The starting design is a 118-residue nanobody, set against an Asp23/Gls24 family envelope stress response protein from Rhodococcus, or possibly one domain of it. No laboratory work is involved: the structures and every change in binding are computer predictions.

Target: MTTPAEPAELAAAAALQVPGVAELHGGAFGEVATYLPGRRVTGIRLGADTCAVHLVVEYPADLYAVAAAVRDRLRPLVGVPVDVTIEDLRTPSPDGEHPTSEVTQ

Starting nanobody: QVQLVESGGGLVRPGGSLRLSCAASGSISSFGSIGWYRQAPGKQRELVARITSVGITYYADSVKGRFTISRDNAKNAVYLQMNSLKPEDTAVYYCNARDLEDGELEYWGQGTQVTVSS

Co-folded model of the target and the binder:
């Protein structure tokens, strides 16, 4: 018997589908999560009055555009204000490498 | 400008049922969510159930399986069916709505009393 997906799980799936989102991030200490019976949703803290979403975003990206898209995608699903935090950026391989902390030229 | 009006509260014995209604003065399609909070004497107000503009529902753990929220866009109303009521469900129940575009903009009804007692 499958259990219907909870709102926090729907929110996590939707956030991961937004172009530019690399993964969800549980915060520096793992504190950003929603706890469900027998499981947890990392990177989404869905409360009664707000929803916090923490992300790792692909580099290069327009960070404001990615955050806005996540917010807009999640708002109708969770029904409360959505507060998006970008915790980190991820660079593409194959050899790329050079990191977001350094912009040349 | 938006007014929310609750009805359907009352006195019921344990194991009984009640159906709460929340009618809105504006179109409920303009809300990102509509739901019910409750507050018992000496306790903080708590979310009971919420339905979003796309029909996703949320329930507090204490009411899952017993309460059902539904929306009727044609009647412009939201309902809370409360079954298997317990004394712990005794509280004032408030309808709450949040704006679709600005989710920090909230509207509250005046509340309706539900009392579950033998």
């Amino acid at each position: 018997m499958t259990t219907p997906a909870e709102p926090a799980e729907l929110a996590a799936a939707a956030a991961l589908q937004v172009p530019g989102v690399a993964e969800l991030h549980g915060g520096a200490f793992g504190e950003v999560a929603t706890y469900l019976p027998g499981r947890r949703v990392t990177g989404i803290r869905l409360g009664a009055d707000t929803c916090a979403v923490h992300l790792v975003v692909e580099y290069p990206a327009d960070l404001y555009a990615v955050a806005a898209a996540v917010r807009d995608r999640l708002r109708p699903l969770v029904g409360v204000p959505v507060d998006v935090t970008i915790e980190d950026l991820r660079t593409p391989s194959p050899d790329g490498e050079h990191p977001t902390s350094e912009v040349t030229q | 400008q938006v007014q929310l009006v609750e009805s359907g509260g009352g006195l019921v014995r344990p194991g009984g049922s009640l159906r709460l209604s929340c009618a809105a003065s504006g179109s409920i399609s303009s809300f990102g969510s509509i739901g019910w909070y409750r507050q018992a004497p000496g306790k903080q107000r708590e979310l009971v159930a919420r339905i979003t503009s796309v029909g996703i529902t949320y329930y507090a753990d204490s009411v899952k399986g017993r309460f059902t929220i539904s929306r009727d866009n044609a009647k412009n109303a939201v309902y809370l069916q409360m079954n298997s009521l317990k004394p712990e469900d005794t509280a004032v129940y408030y309808c709450n709505a949040r704006d679709l575009e600005d989710g920090e903009l909230e509207y509250w009804g005046q509340g309706t009393q539900v009392t579950v007692s033998s």

Numbering runs sequentially along each chain, not by an antibody scheme. The nanobody's CDR2 lies across the target's helical Pro7, Leu10, Pro76, Leu77 and Val78, while CDR1 and CDR3 meet the target loop from Gly79 to Pro81. Framework residues hydrogen-bond to target Ala48 and Asp49 and form a salt bridge with target Glu6. All mutations are in the nanobody, and each mutant is built on the running best, initially this design.

Problem: In CDR3, Gly103 grazes target Pro81 and Glu104 packs against it. What do G103S and E104A do?

Solution: The mutant underperforms badly in silico, with no reliable pose. Serine may restrict a bend that glycine allows, while alanine offers the proline less surface.

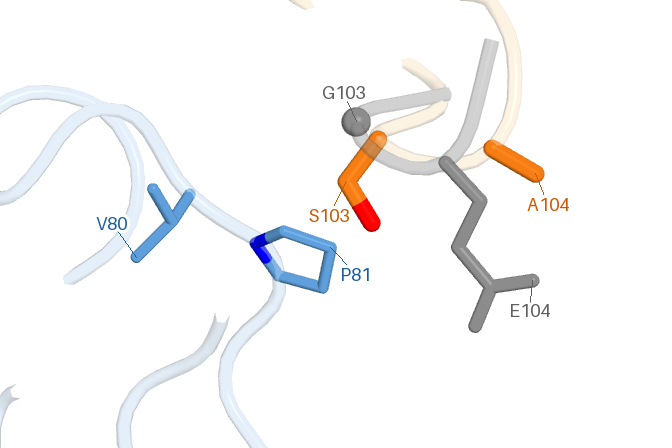
G103S and E104A overlaid on the earlier pose near Val80 and Pro81, with old side chains gray, new ones orange and target residues blue. Here and below, any dashes link polar atoms that lie close in one sampled model; some don't hold up in repeat predictions, and the text doesn't count them.

Problem: Thr52 in CDR2 hydrogen-bonds to the backbone of target Pro76 and packs on target Val78. How does T52D fare with G103N, beside target Pro81?

Solution: It underperforms by a wide margin in silico and cannot be placed with confidence. Aspartate would bring charge into a largely nonpolar patch, though losing the glycine could also be responsible.

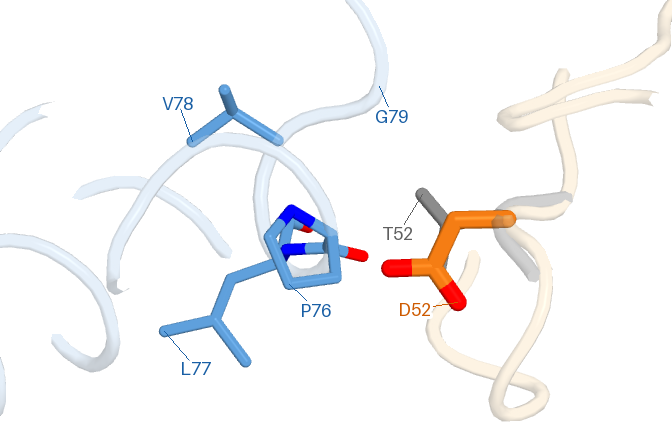
T52D overlaid on the earlier pose, with target Pro76, Leu77, Val78 and Gly79.

Problem: Ile56 in CDR2 covers target Pro7, Leu10 and Leu77, while Thr57 only brushes Pro7. What follows from I56M and T57M?

Solution: In silico, the pair underperforms severely. Met56 keeps target Pro7 but trades Leu10 and Leu77 for Leu46, Met57 finds no lasting partner, and the nanobody's Arg98 picks up target Pro81. A long, flexible chain may fit this hydrophobic patch less well than a branched one.

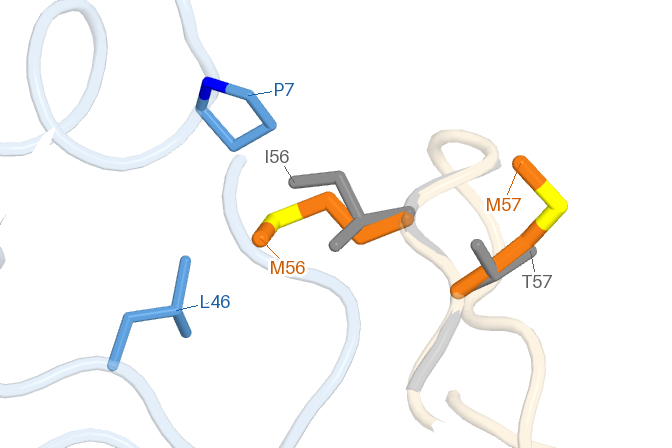
I56M and T57M near target Pro7 and Leu46, with the old binder overlaid on the new pose.

Problem: Tyr58 in CDR2 rests on target Pro7, and Glu104 on target Pro81. What is the effect of Y58H with E104Q?

Solution: This mutant underperforms heavily in silico, leaving its pose uncertain. Histidine is smaller and more polar than tyrosine and may suit the proline less, but its effect cannot be separated from the glutamine's.

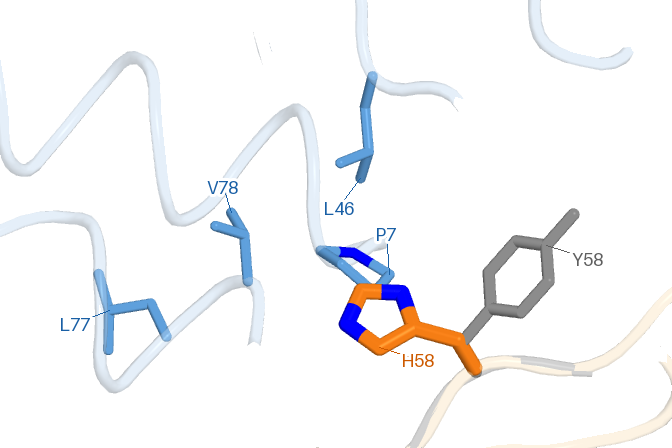
Y58H overlaid on the earlier pose, with target Pro7, Leu46, Leu77 and Val78.

Problem: Gly32 in CDR1 just reaches target Gly79, and Ile56 lies on target Pro7, Leu10 and Leu77. How do G32V and I56V compare?

Solution: The mutant outperforms the start in silico and becomes the running best. Val32 packs on target Arg75 and Gly79, while Val56 keeps Pro7 and Leu10 but lets go of Leu77. Filling space beside the glycine plausibly helps, although neither mutation is tested alone.

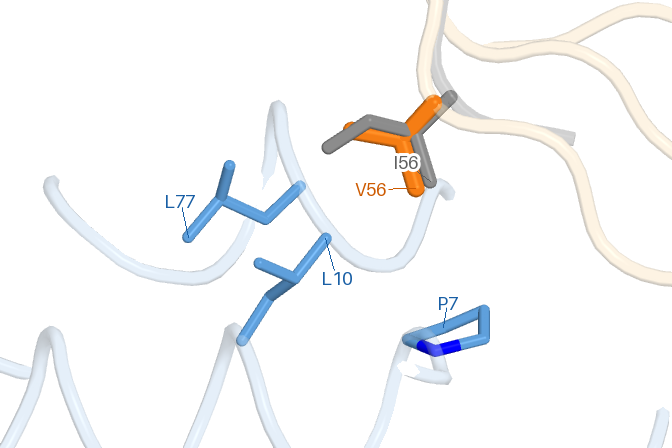
I56V with target Pro7, Leu10 and Leu77.

Problem: Arg98 in CDR3 forms a salt bridge with target Asp49 and packs on target Val80, while Tyr58 sits on target Pro7. What happens with Y58V and R98L?

Solution: They underperform sharply in silico, and no dependable pose emerges. Leucine cannot pair with the aspartate, which is a likely cost, and valine also shrinks the side chain at 58.

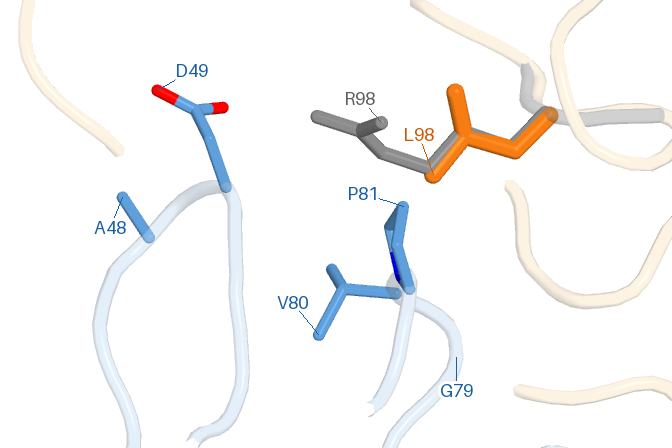
R98L overlaid on the earlier pose, with target Ala48, Asp49, Gly79, Val80 and Pro81.

Problem: Val56 contacts target Pro7 and Leu10, and Thr57 skims Pro7. Where do V56A and T57V lead?

Solution: The result underperforms the running best greatly in silico. Ala56 keeps only target Pro7, and Val57 reaches target Pro4. CDR2 also shifts its contacts: the hydrogen bond to the target's Pro76 backbone passes from Thr52 to Ser53, Val54 leaves that proline, and Thr52 gains target Leu77. Alanine is probably too short to fill the patch.

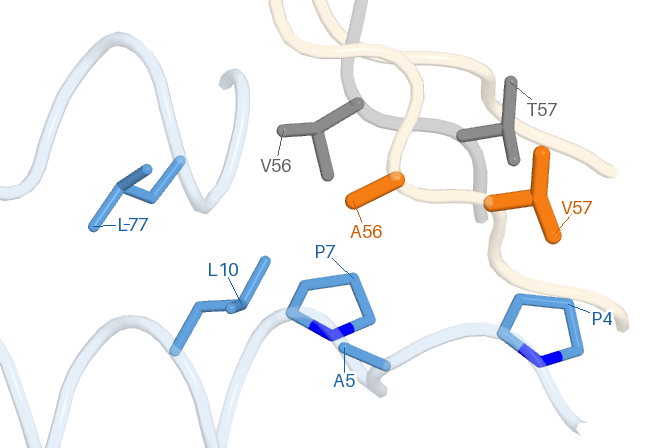
V56A and T57V with target Pro4, Ala5, Pro7, Leu10 and Leu77.

Problem: Thr52 hydrogen-bonds to the target's Pro76 backbone, and Leu100 in CDR3 lightly touches target Arg75. What comes of T52R and L100F?

Solution: With no trustworthy pose, the mutant underperforms drastically in silico. Arginine may be too long for the threonine's place and would add positive charge near target Arg75. The phenylalanine's share is unknown.

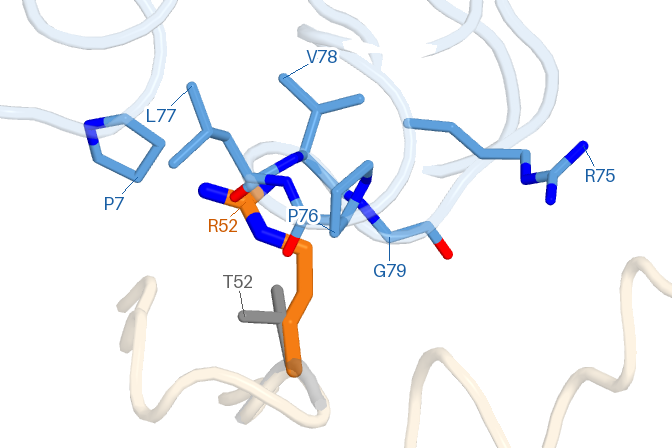
T52R overlaid on the earlier pose, with target Pro7 and Arg75 through Gly79.

Problem: Ser33 in CDR1 packs on target Gly79 and hydrogen-bonds to its backbone, while Tyr58 covers target Pro7. How does S33N do alongside Y58S?

Solution: It underperforms steeply in silico, and its placement is unreliable. Asparagine may crowd the close approach to the target backbone, and serine gives up most of the surface that covered the proline.

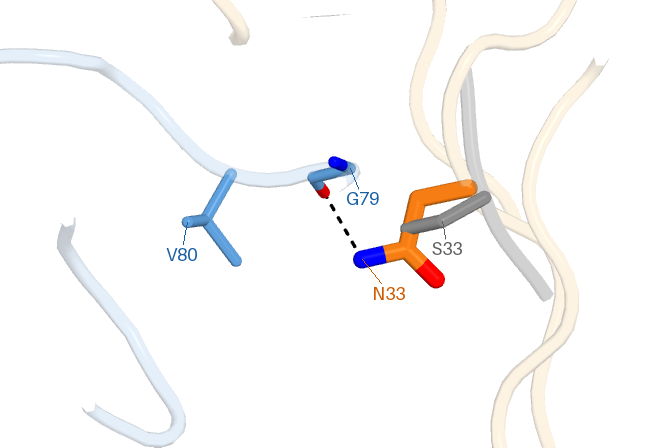
S33N with target Gly79 and Val80.

Problem: Val32 lies against target Arg75 and Gly79, and Arg98 against target Asp49 and Val80. What about V32E with R98Q?

Solution: In silico this underperforms by a long way, without a credible pose. Glutamate could in principle pair with the target's arginine, but any such benefit does not offset the other changes, which include removing the charge facing Asp49.

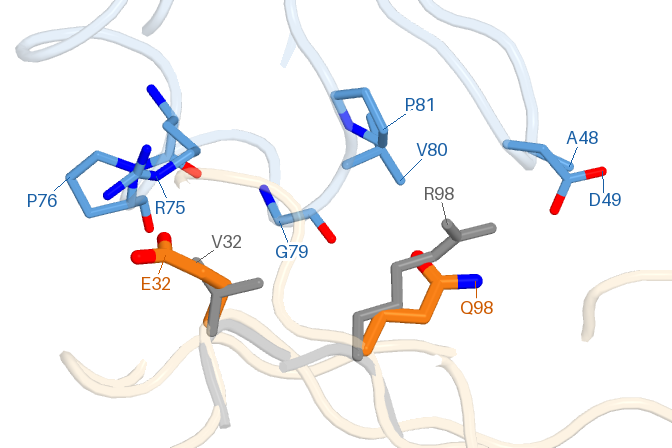
R98Q and V32E overlaid on the earlier pose, with target Ala48, Asp49, Arg75, Pro76 and Gly79 through Pro81.

Problem: Arg98 pairs with target Asp49 and touches Val80, while Leu100 grazes target Arg75. What do R98Y and L100R bring?

Solution: The mutant underperforms in silico, plainly but not drastically. Tyr98 packs on target Val80 and Pro81 without the salt bridge, and Arg100 makes no consistent contact. The ring's packing may partly compensate for the lost charge pair.

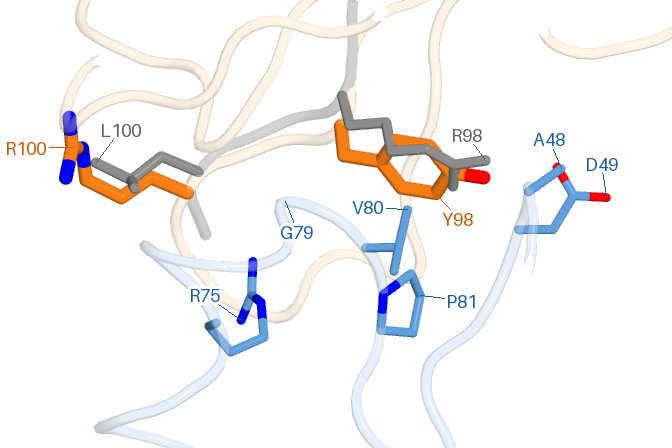
R98Y and L100R with target Ala48, Asp49, Arg75 and Gly79 through Pro81.

Problem: How do V32M and R98S fare, replacing the valine on target Arg75 and Gly79 and the arginine on target Asp49 and Val80?

Solution: They underperform badly in silico and yield no convincing pose. Serine has neither the arginine's charge nor its reach, and methionine may be too long for the valine's space.

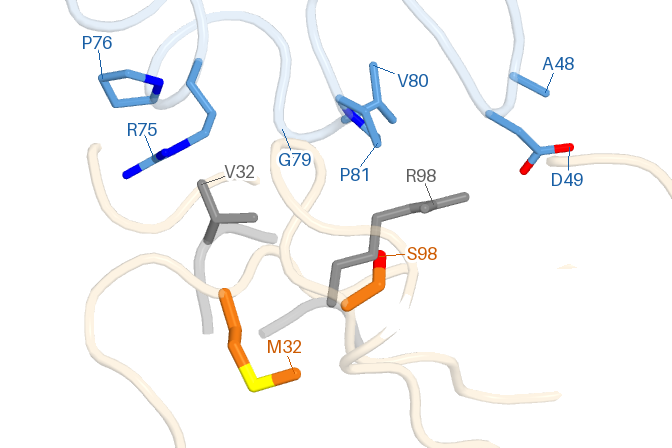
R98S and V32M overlaid on the earlier pose, with target Ala48, Asp49, Arg75, Pro76 and Gly79 through Pro81.

Problem: Thr57 has only glancing contact with target Pro7, and Arg98 bridges to target Asp49. What is the result of T57N and R98K?

Solution: Although the positive charge stays, the mutant underperforms severely in silico and has no settled pose. Arginine's reach and flat, hydrogen-bonding tip may matter beyond its charge, or Asn57 may disturb CDR2.

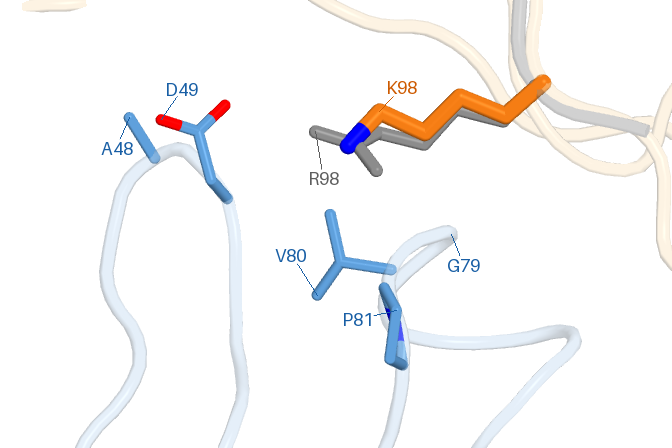
R98K overlaid on the earlier pose, with target Ala48, Asp49 and Gly79 through Pro81.

Problem: Arg98 meets target Asp49 and Val80, and Gly103 sits at the edge of target Pro81. What does R98Y do when paired with G103S?

Solution: The combination underperforms heavily in silico, its pose unresolved. Since Tyr98 gives a pose alongside Arg100, suspicion falls on Ser103, perhaps through the shape of CDR3.

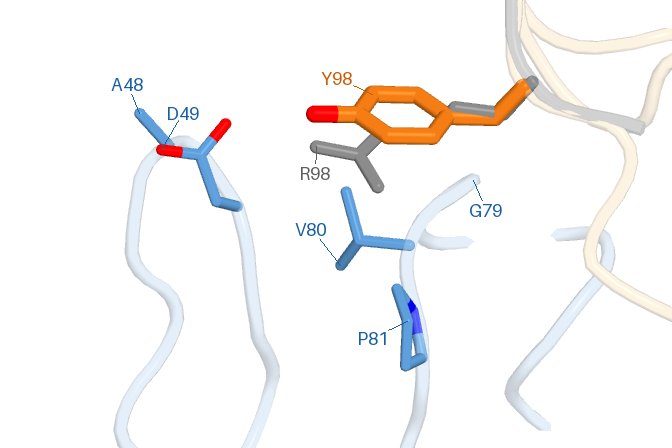
R98Y overlaid on the earlier pose, with target Ala48, Asp49 and Gly79 through Pro81.

Problem: Thr52 bonds to the target's Pro76 backbone, and Arg98 to target Asp49. How do T52D and R98V perform?

Solution: This mutant underperforms enormously in silico, and no pose can be trusted. Valine cannot form the salt bridge, and aspartate would face a backbone carbonyl to which it normally cannot donate a hydrogen bond. Either could explain the drop.

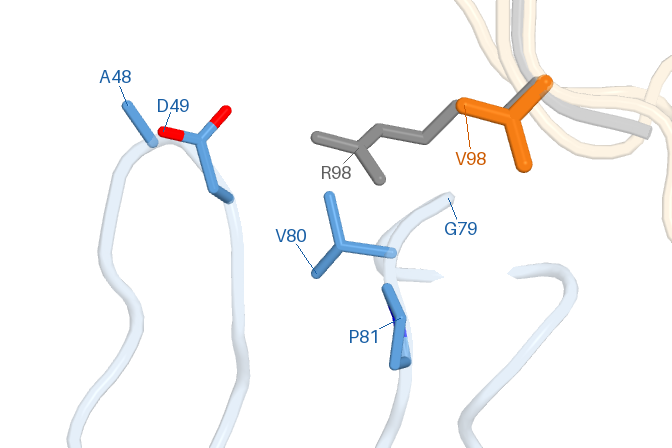
R98V overlaid on the earlier pose, with target Ala48, Asp49 and Gly79 through Pro81.

Problem: Tyr58 packs on target Pro7, and Glu104 on target Pro81. What changes with Y58I and E104M?

Solution: In silico the mutant outperforms the running best, and takes its place. Ile58 touches target Val78 as well as Pro7, and Met104 spreads over target Arg75, Gly79, Val80 and Pro81. The nanobody's Arg50 gains a hydrogen bond to the target's Val78 backbone and packs on Val80, while Thr52 gains target Leu77. Nonpolar side chains of this length seem to suit the surface, though the credit cannot be divided.

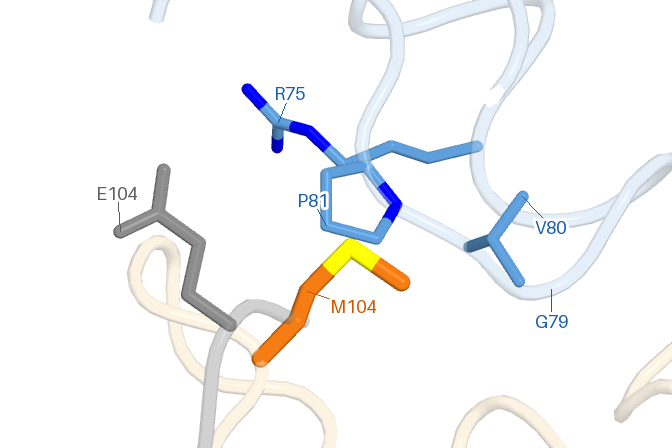
E104M with target Arg75 and Gly79 through Pro81, the old binder overlaid on the new pose.

Problem: Ser53 in CDR2 brushes target Pro76, and Leu105 in CDR3 has no regular target contact. What do S53V and L105R do?

Solution: They underperform the new running best by a wide margin in silico, with no reliable pose. The old contacts do not explain this, though Leu105 might support the nanobody's own loop.

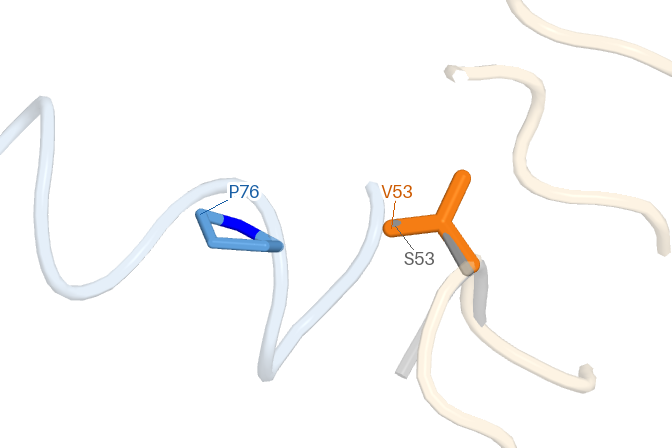
S53V overlaid on the earlier pose, with target Pro76.

Problem: Ser53 brushes target Pro76, and Glu106 in CDR3 sits close to the like-charged target Asp49. What do S53V and E106Q do?

Solution: The mutant outperforms the running best in silico and is carried forward. Val53 packs on target Pro76, and Gln106 has no steady contact, so the likely repulsion is gone. At target Arg75, Val32 gains packing and Leu100 a backbone hydrogen bond, while Met104 loses both that arginine and target Val80. Either mutation may drive the gain, but Val53 is tolerated here, which points to L105R as the previous mutant's problem.

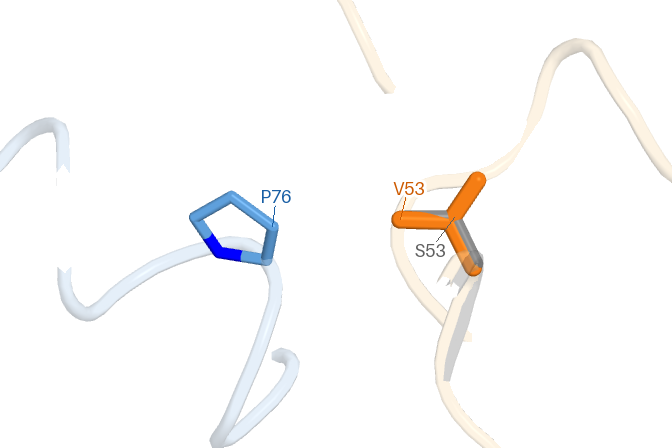
S53V with target Pro76.

The best design overall carries G32V, S53V, I56V, Y58I, E104M and E106Q. It far outperforms the start in silico, and its predicted interface is confident.

Final nanobody: QVQLVESGGGLVRPGGSLRLSCAASGSISSFVSIGWYRQAPGKQRELVARITVVGVTIYADSVKGRFTISRDNAKNAVYLQMNSLKPEDTAVYYCNARDLEDGMLQYWGQGTQVTVSS

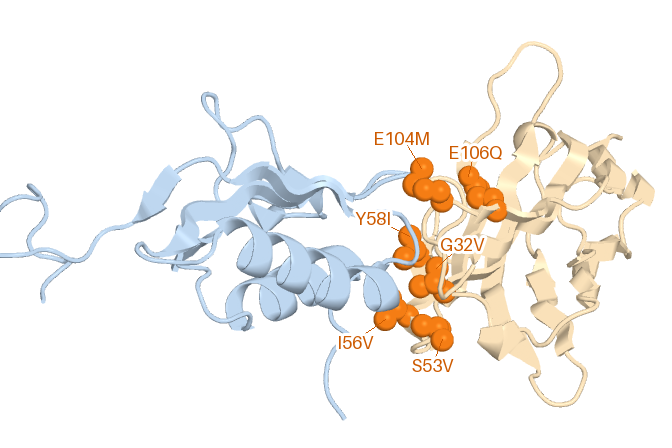
The whole final complex, with the target pale blue, the nanobody pale orange and side chains that differ from the start as orange spheres.

The predictions favor a binder that covers the target's Pro7, Leu10 and Pro76 to Val78 with compact, branched hydrophobic side chains, here Val53, Val54, Val56 and Ile58. Val32 adds packing on target Arg75 and Gly79, and the nanobody backbone at Asp99 and Leu100 hydrogen-bonds to that arginine. Met104 arrives with a gain but is not among the final design's main contacts, so its role is less certain.

Around this packing, the predictions favor small hydroxyl side chains facing the target backbone, with Ser33 at Gly79 and Thr52 at Pro76. The nanobody's Tyr37, Leu47 and Arg50 hold target Ala48, and Lys64 pairs with target Glu6. Target Asp49 appears best served by arginine at 98, a hydrogen bond from Tyr37 and a neutral residue at 106.

The predictions disfavor replacing Arg98, even with lysine, putting charge at 52 or 105, using methionine or alanine at 56 together with a change at 57, placing histidine or serine at 58, and giving up Gly103. Because every mutant carries a pair of mutations, each of these warnings is an inference.